Scientist: The target is LD46221p, and its sequence is MESNSSEMEGNGGKIAETAPTNDSSPSLNILCAICNEFFRANDIIFSTSRCGHVFHKDCLTRWLNRSRTCPQCRDPCDRRRVHRLYLNFAEAPEFDDTELPKVAMDWVPIDLDRDSLPDAHLPPEGAVQCGTNEDGLPTYVARGYYHDDLLPAPYVPEKKAAFGSHSCSARTLTDDVEILVLNDCDYKWVPGQHGTYPRDALNTGYSELGEVTYTGRGLYQGILRLGKVHPSHKVMYIPHHGQEVSVNTYEVLVVTPRDQADR
The starting binder, a nanobody, reads QVQLVESGGGLVQAGGTLKLSCAASGSIIIMLELAWYRQAPGKQRELVASILGDDRTKYADSVKGRFTISKDNAENTLYLRMNSLKPEDTAVYYCKAERVLRRGFRDYWGQGTQVTVSS

Modelled complex:
């Protein structure tokens, strides 16, 4: 009844064990019972240690902040009685050795849990490096969730954290951080000022009021910095020494996926 | 989308008892918090009682000892048993449910049911 569900009992050539279809992406038809959304391959999945029910990390964390039960079966649970699952998706046919089609642009979760593998914090292939932080450490285009905001934010691999500008502070983000990964994409930086942005700007994040915020870069004290373009505030914010600072002139990230057929 | 429908309101004499029900169109076991609020004429909506996913409850001081919140997960129904009713309890009573979403929280509200307590 567990993985692969009861449909596997259709029967027959169990030894052949080829993938059900040659074109299927690795996916699970398993839902997080809290949000009722399917798990995706890059989701961080938590399980309750006693009953074993599974949920998105962020869903279960928000639940357990205010309730000490499993959301699905009500068994006692708290934040010390959960653990992360690491699922293997190696159900590919042996002879299907071709590289699977990559999504041209993706927001890839990065695992910054202290119990993670040693290299889990390293930017994946295709990550977009741009500028540095205030200490001269390389930064990558990323985003992270903070309360009801999705913050365009620089990720600093050496610090194992992203830094998002919010409410006059630079918020250290170690949960729910996603790095922009580009495969076969063109990208460019388009000038903007006083909250302006190009029509085709990458929709990186949003405020708690639903306003779209964008990835920007700009000079601050002579250093190229990644930041959050906030149109209604008419600035780009940059995280700097634990605070947010603003600049009025910047460039906005535009990503253009290539057509596979001809471009 | 979850719909909440209150029932069980009406007119009752002081000292009487009413039982309010809130039927949900979906499962309530996944709700982080279920609550009853009330709004008297000319006043702001106020919390009356709440019950969390782990069954811990809270009550407003004005109703503590008289009102009991409960739920039935199998019937997807929230209840408020109101004993020793006073004219000050006269209000529209609203059911609220709070759900955790992939990104944040979502509140659902019922349409309300009138409770009137006569002297």
């Amino acid at each position: 009844m567990e993985s692969n569900s009861s449909e596997m009992e259709g029967n027959g050539g169990k030894i052949a064990e080829t993938a059900p279809t040659n074109d299927s992406s690795p996916s699970l038809n398993i839902l997080c019972a809290i949000c009722n959304e399917f798990f995706r391959a890059n989701d961080i999945i938590f399980s309750t240690s006693r009953c074993g029910h599974v949920f998105h990390k962020d869903c279960l964390t928000r639940w357990l902040n205010r309730s000490r039960t499993c959301p699905q079966c009500r068994d006692p649970c708290d934040r010390r009685r959960v653990h992360r699952l690491y699922l293997n998706f190696a159900e590919a046919p042996e002879f299907d050795d071709t590289e699977l089609p990559k999504v041209a642009m993706d927001w890839v979760p990065i695992d910054l849990d202290r119990d993670s593998l040693p290299d889990a914090h390293l930017p994946p292939e295709g990550a977009v490096q741009c500028g540095t932080n205030e200490d001269g450490l390389p930064t990558y285009v990323a985003r992270g969730y903070y309360h009801d905001d999705l913050l365009p934010a620089p990720y600093v691999p050496e610090k194992k954290a992203a830094f998002g500008s919010h409410s006059c502070s630079a918020r250290t983000l170690t949960d729910d951080v996603e790095i922009l990964v580009l495969n076969d994409c063109d990208y460019k930086w388009v000038p903007g000022q006083h909250g302006t942005y190009p029509r085709d700007a990458l929709n990186t994040g949003y405020s708690e009021l639903g306003e779209v915020t964008y990835t920007g870069r700009g000079l601050y004290q002579g250093i190229l910095r990644l930041g959050k373009v906030h149109p209604s505030h008419k600035v780009m914010y940059i995280p700097h020494h634990g605070q947010e600072v603003s600049v009025n002139t910047y460039e906005v990230l535009v990503v253009t996926p290539r057509d596979q057929a001809d471009r | 989308q979850v719909q909440l429908v209150e029932s069980g309101g009406g007119l009752v004499q002081a000292g009487g008892t009413l039982k309010l029900s809130c039927a949900a169109s979906g499962s309530i076991i996944i709700m982080l918090e279920l609550a009853w609020y009330r709004q008297a004429p000319g006043k702001q909506r106020e919390l009356v009682a709440s019950i969390l996913g782990d069954d811990r409850t809270k009550y407003a001081d004005s109703v503590k000892g008289r009102f009991t919140i409960s739920k039935d997960n199998a019937e997807n129904t929230l209840y408020l048993r109101m004993n020793s009713l006073k004219p000050e309890d006269t209000a529209v009573y609203y059911c609220k449910a709070e759900r955790v979403l992939r990104r944040g929280f979502r509140d659902y509200w019922g349409q309300g049911t009138q409770v009137t307590v006569s002297s």
Every structure and every binding outcome we discuss here is computed by a model; none has been measured.

Scientist: Take I29L first, counting residues straight along each chain. Ile29 sits in the binder's CDR1 and rests against the target's Arg74. Would the I29L mutant outcompete the starting design, which is the current lead?

Colleague: Plausibly not; the two are predicted to be evenly matched, so the starting design stays the current lead. Leu29 rests against the same Arg74. That is probably because leucine and isoleucine are both greasy, branched and equal in size, so the mutation offers the target little that is new.

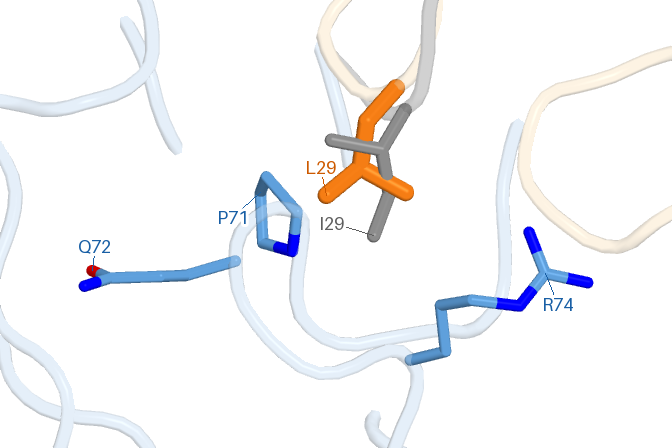
Close-up of I29L, with the old side chain in gray, the new one in orange and the target's Pro71, Gln72 and Arg74 in blue. Only one of the repeated predictions is pictured each time, with dashes for its possible hydrogen bonds; the text follows the consensus of the predictions, so the two can differ.

Scientist: Next is G53A, in CDR2. Gly53 has no side chain, but its backbone hydrogen-bonds to the target's Thr69. Does G53A weaken the interaction between the binder and the target?

Colleague: No, the predicted interaction is essentially unaffected, and the current lead stays. Ala53 now touches the target's Trp63, and the backbone of the binder's Ile29 gains a hydrogen bond to Arg74. Against that, the binder's Asp55 loses its salt bridge with Arg74, and Asp54 loses its contact with Arg68. The binder's Arg102 and Arg103 also end up near the target's Arg40, like charge facing like. Small gains and losses may simply cancel.

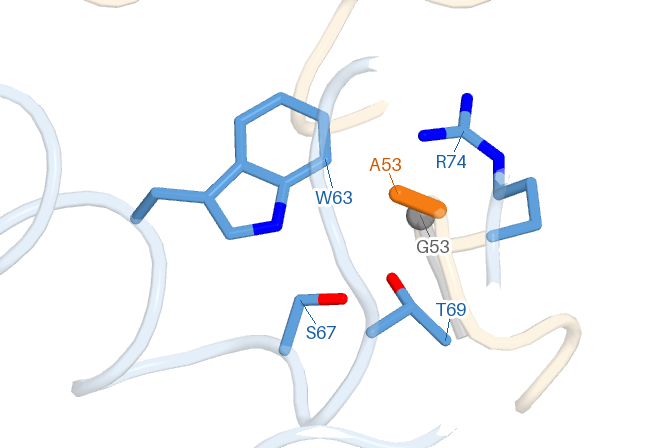
Close-up of G53A, with the old binder laid onto the new pose and the target's Trp63, Ser67, Thr69 and Arg74 shown.

Scientist: Now a double mutant in CDR3, R102Q with R103V. Arg102 forms salt bridges with the target's Asp43 and Asp58, hydrogen-bonds to His56, lies against Cys35, Glu37 and His56, and uses its backbone to reach Arg62. Arg103 touches and hydrogen-bonds to Tyr145. Would the pair leave the binder binding the target any differently from the current lead?

Colleague: Yes, far more weakly, by prediction, so the current lead stays. The model can't settle on a placement for this mutant, so there are no new contacts to read. One plausible reason is charge: glutamine and valine are both neutral, and Arg102 faces acidic residues. But the mutations came together, so this mutant alone can't say which one does the harm.

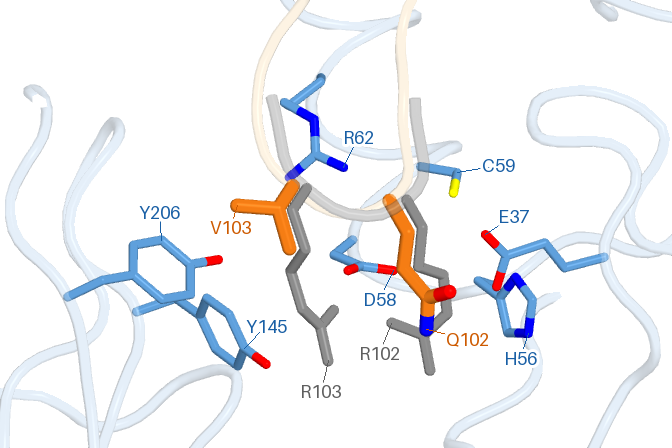
Close-up of R102Q and R103V, with the mutant laid onto the earlier design's pose and target residues including Glu37, His56, Asp58, Arg62 and Tyr145 shown.

Scientist: Then let's look at Arg102 by itself, with R102S. The old contacts are the ones I just listed for that residue: the two aspartates, His56, Cys35, Glu37 and Arg62. Judge the R102S mutant: does binding to the target drop?

Colleague: Yes, the predicted binding drops by a large margin, and the current lead is unchanged. Again the model gives no dependable pose. Serine is short and uncharged, so it can't form a salt bridge with Asp43 or Asp58, which likely accounts for much of the loss. This mutant does isolate position 102: changing that arginine is enough for a large predicted loss. Arg103's own share remains unknown.

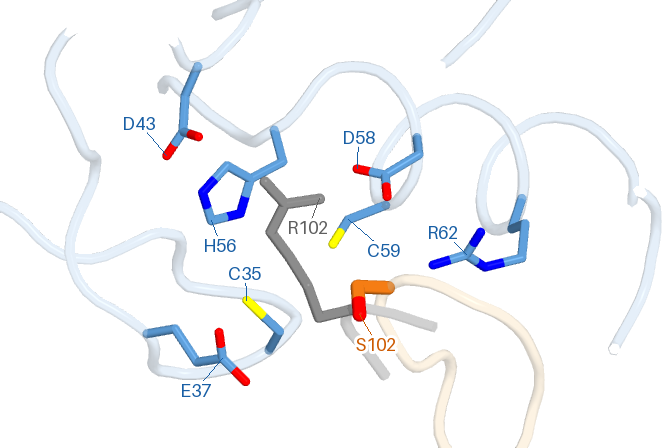
Close-up of R102S, with the mutant laid onto the earlier design's pose and the target's Cys35, Glu37, Asp43, His56, Asp58, Cys59 and Arg62 shown.

Scientist: Back to CDR2 for G53S. In the current lead, Gly53 still offers only its backbone hydrogen bond to Thr69. Would the G53S mutant outcompete the current lead?

Colleague: Plausibly not; the predictions put them level, and the current lead stays. Ser53 touches Trp63 and hydrogen-bonds to the target's Ser67, but the neighboring Asp54 gives up its own backbone hydrogen bond to Ser67. One polar contact seems to be traded for another.

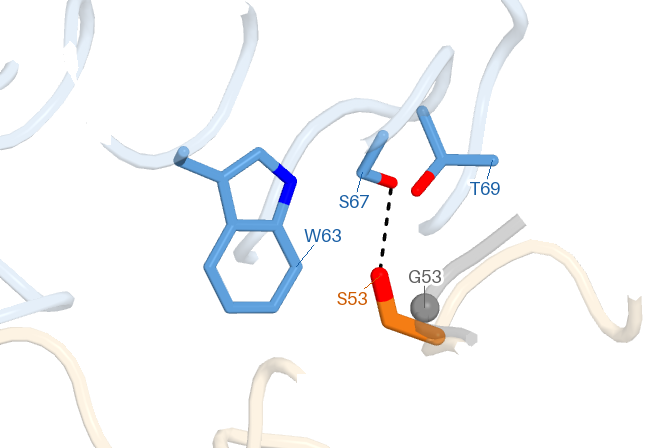
Close-up of G53S, with the target's Trp63, Ser67 and Thr69 shown.

Scientist: G104R is next, in CDR3. Gly104 contributes a backbone hydrogen bond to the target's Arg62. Does G104R weaken the interaction between the binder and the target?

Colleague: Yes, it is predicted to weaken it greatly, so the current lead stays. No reliable pose comes out, so the contacts can't explain why. A fair guess is that a long, positively charged side chain is a poor replacement for glycine right beside the target's Arg62.

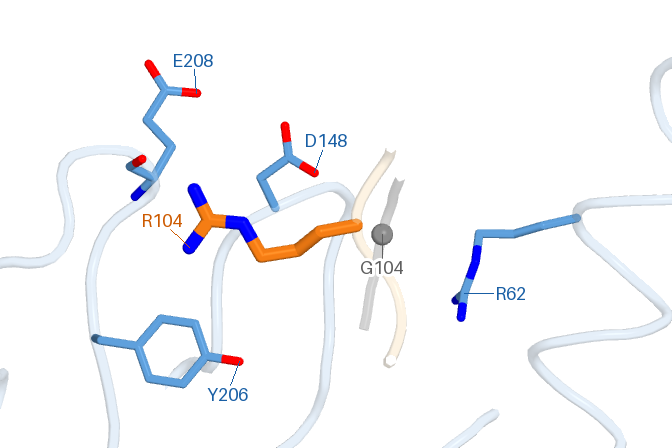
Close-up of G104R, with the mutant laid onto the earlier design's pose and the target's Arg62, Asp148, Tyr206 and Glu208 shown.

Scientist: Position 29 again, this time I29F. Ile29 still only rests against Arg74. Would I29F leave the binder binding the target any differently from the current lead?

Colleague: Yes, more strongly, according to the model, and I29F becomes the current lead. Phe29 covers Gln72 as well as Arg74, and its backbone hydrogen-bonds to Arg74. There are costs: Asp55 loses its salt bridge with Arg74, and Arg102 comes near the target's Arg40. The larger aromatic ring, with more surface to lay against the target, probably outweighs them. Leucine, no bigger than isoleucine, gave no such gain.

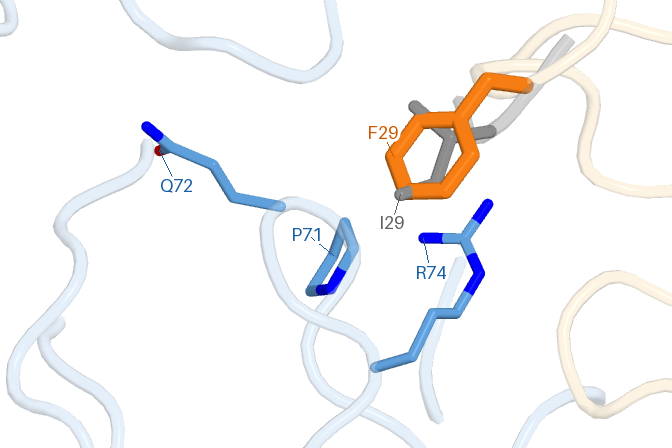
Close-up of I29F, with the target's Pro71, Gln72 and Arg74 shown.

Scientist: On that lead, R106K. Arg106 is in CDR3 but has no steady contact with the target. Judge the R106K mutant: does binding to the target drop?

Colleague: No, predicted binding holds steady, and the I29F design remains the current lead. Lys106 has no steady contact either. The mutation keeps the positive charge at a spot that doesn't meet the target, so little change is what one would expect.

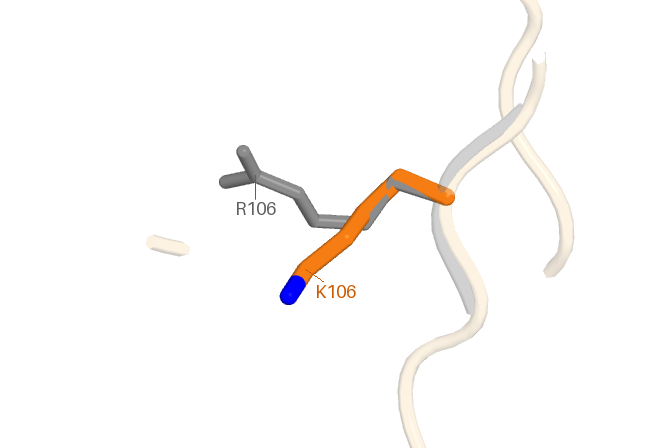
Close-up of R106K, where no target residue is close enough to be drawn.

Scientist: Another CDR3 pair: G104N with D107F. Gly104 has its backbone hydrogen bond to Arg62, while Asp107 has no steady contact. Would this double mutant outcompete the current lead?

Colleague: Yes, plausibly it would; it is predicted to bind better, and both mutations are carried forward. The whole pose shifts. Asn104 hydrogen-bonds to the target's Arg143 and to the backbone of Asn203, and Phe107 lies against Tyr206, Gly210 and Val212. Elsewhere the binder's Tyr37 now meets Leu209 and Gly210, and Lys58 forms a salt bridge with Asp148. Val100 loses touch with Trp63, and Phe105 with Arg62. The likely gain is a polar group and an aromatic one both finding partners, but the two mutations share the credit.

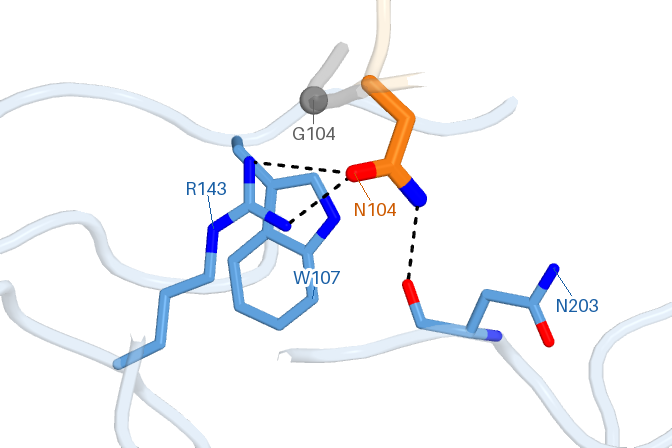
Close-up of G104N, with the old binder laid onto the new pose and the target's Trp107, Arg143 and Asn203 shown.

Scientist: V100Y, also in CDR3. Val100 nestles against the target's Ile34, Cys59 and Arg62. Does V100Y weaken the interaction between the binder and the target?

Colleague: Yes, the model expects a severe weakening, and the current lead stays. It finds no trustworthy pose for the mutant. Tyrosine is much bulkier than valine and carries a polar hydroxyl, so it may not fit where a compact greasy side chain did.

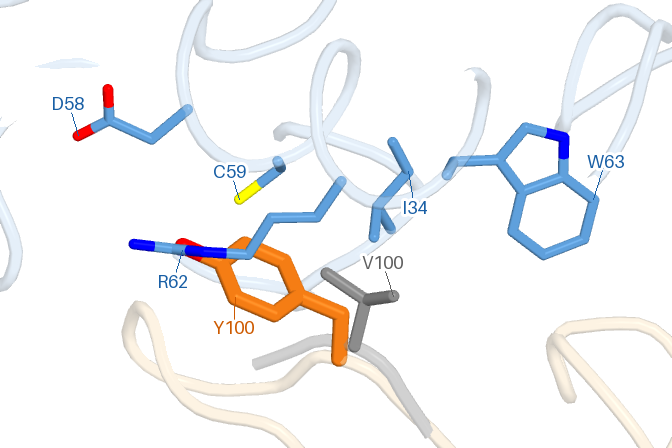
Close-up of V100Y, with the mutant laid onto the earlier design's pose and the target's Ile34, Asp58, Cys59, Arg62 and Trp63 shown.

Scientist: Now D54H in CDR2. Asp54's side chain hydrogen-bonds to the backbone of Arg68, its own backbone bonds to Ser67, and it touches Ser67 and Thr69. Would D54H leave the binder binding the target any differently from the current lead?

Colleague: Yes, more weakly, by prediction, and the current lead stays. His54 turns to other partners: it touches Trp63, Pro71 and Arg74 and hydrogen-bonds to the backbone of Pro71. Arg99 also gains a hydrogen bond to the backbone of Cys35. But the backbone bonds from Phe29 and Gly53 to Arg74 disappear, as does Arg56's bond to the backbone of Arg66. The new contacts apparently don't repay the lost ones, and histidine gives up a negative charge in an arginine-rich stretch.

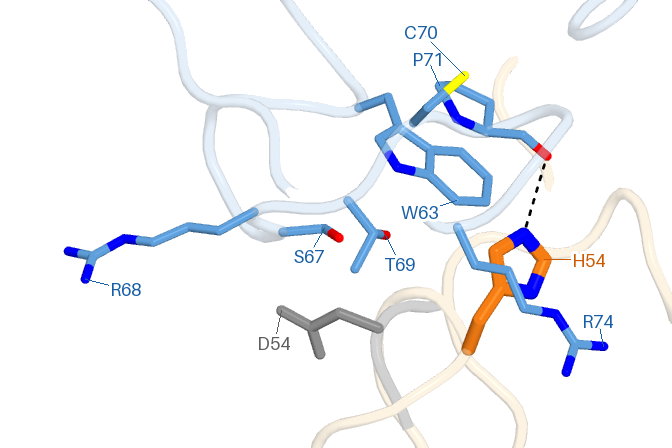
Close-up of D54H, with target residues including Trp63, Ser67, Arg68, Thr69, Pro71 and Arg74 shown.

Scientist: G53S comes around again, now on the changed background. Here Gly53's backbone hydrogen-bonds to Arg74 rather than Thr69. Judge the G53S mutant: does binding to the target drop?

Colleague: No, predicted binding climbs, and G53S joins the current lead. Ser53 touches Trp63, hydrogen-bonds to Ser67 and keeps the backbone bond to Arg74, while Asp54 loses its contacts with Ser67. The serine's new contacts match those in the starting design, where the mutation made no real difference. Keeping the backbone bond this time may help, but the contacts don't settle it. The value of a mutation can depend on its background.

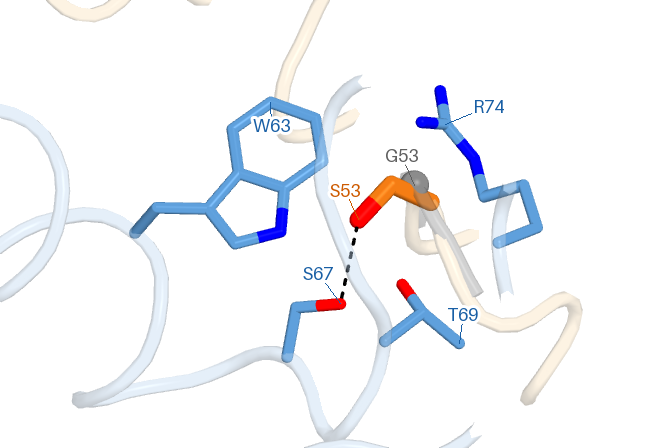
Close-up of G53S on the later lead, with the target's Trp63, Ser67, Thr69 and Arg74 shown.

Scientist: F105Q, in CDR3. In the current lead, Phe105 sits against the target's Leu150, Asn203, Thr204, Gly205 and Tyr206. Would the F105Q mutant outcompete the current lead?

Colleague: No, plausibly it would lose, and by a wide predicted margin; the current lead stays. The pose shifts, leaving Gln105 with only a marginal contact with Arg62. Tyr37 loses Leu209, Lys58 loses its salt bridge with Asp148, and Asn104 loses Arg143, while Phe107 gains a contact with Asp148. Glutamine lacks the broad greasy ring, which probably helps hold this side of the interface together.

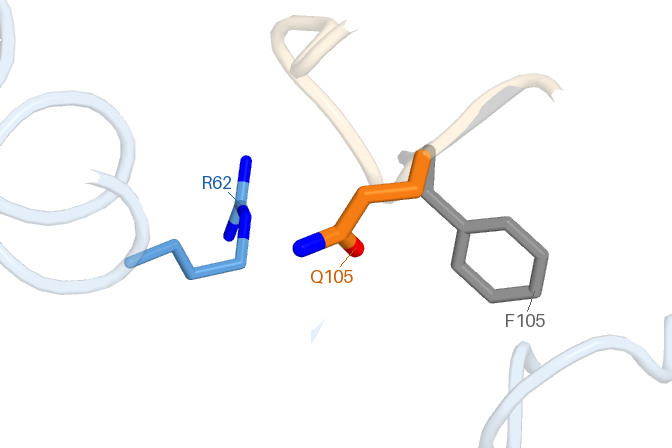
Close-up of F105Q, with the old binder laid onto the new pose and the target's Arg62 shown.

Scientist: D54A returns to CDR2. Asp54 now has its side-chain hydrogen bond to the backbone of Arg68 and its contact with Thr69. Does D54A weaken the interaction between the binder and the target?

Colleague: Yes, the predicted weakening is large, and the current lead stays. The model reaches no firm pose. Alanine has neither the charge nor any side-chain group that can hydrogen-bond, so the link to Arg68 can't form. Histidine, which can still hydrogen-bond, was also predicted to lose, though less heavily.

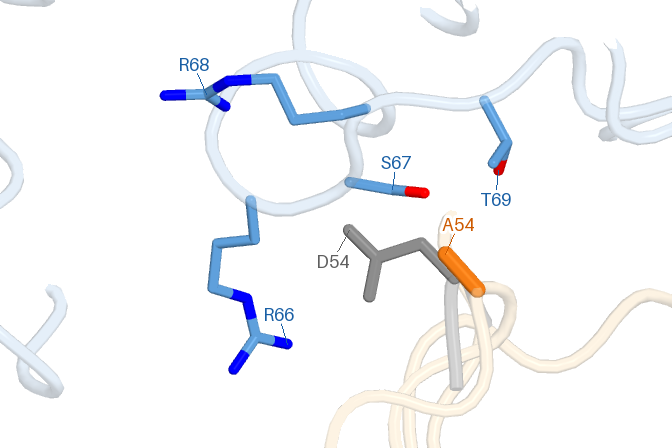
Close-up of D54A, with the mutant laid onto the earlier design's pose and the target's Arg66, Ser67, Arg68 and Thr69 shown.

Scientist: And K58M, at the edge of CDR2. Lys58 holds a salt bridge with the target's Asp148. Would K58M leave the binder binding the target any differently from the current lead?

Colleague: Yes, far more weakly, by prediction, so the current lead stands. Met58 makes no steady contact. Methionine has similar length but no charge, so the likely loss is the attraction to Asp148.

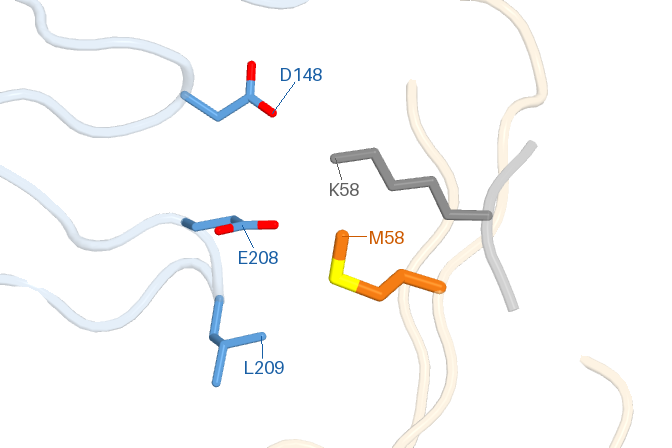
Close-up of K58M, with the target's Asp148, Glu208 and Leu209 shown.

Scientist: So which design finishes on top?

Colleague: The one carrying I29F, G53S, G104N and D107F. It is predicted to bind far better than the starting design, though the model is only moderately confident in its interface. Its sequence is QVQLVESGGGLVQAGGTLKLSCAASGSIFIMLELAWYRQAPGKQRELVASILSDDRTKYADSVKGRFTISKDNAENTLYLRMNSLKPEDTAVYYCKAERVLRRNFRFYWGQGTQVTVSS

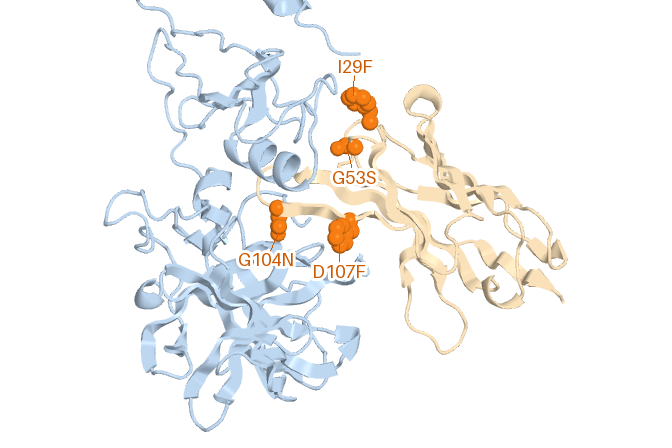
The whole final complex, with the target in pale blue, the binder in pale orange and the side chains that differ from the start as orange spheres.

Scientist: What does this target want from a binder, then?

Colleague: The predictions favor a positive charge at 102, where arginine meets Asp43, His56 and Glu37; neutral replacements lose heavily. They favor lysine at 58, facing Asp148, and aspartate at 54, beside the target's arginine-rich stretch. Glu33 and Glu98 both pair with Arg66, so they look worth keeping, though neither was varied.

For greasy contacts, the predictions favor phenylalanine at 29 over isoleucine or leucine, and phenylalanine at 105 over glutamine. Position 100 favors compact valine over tyrosine. At 53, small residues are tolerated, and serine helps only on the later background. Asparagine at 104 and phenylalanine at 107 look good as a pair, with their separate shares unknown.

What to avoid is arginine at 104, at least on the starting background, and the loss of charge at 54, 58 or 102. Position 106 seems indifferent to swapping arginine for lysine, which says nothing about other residues there.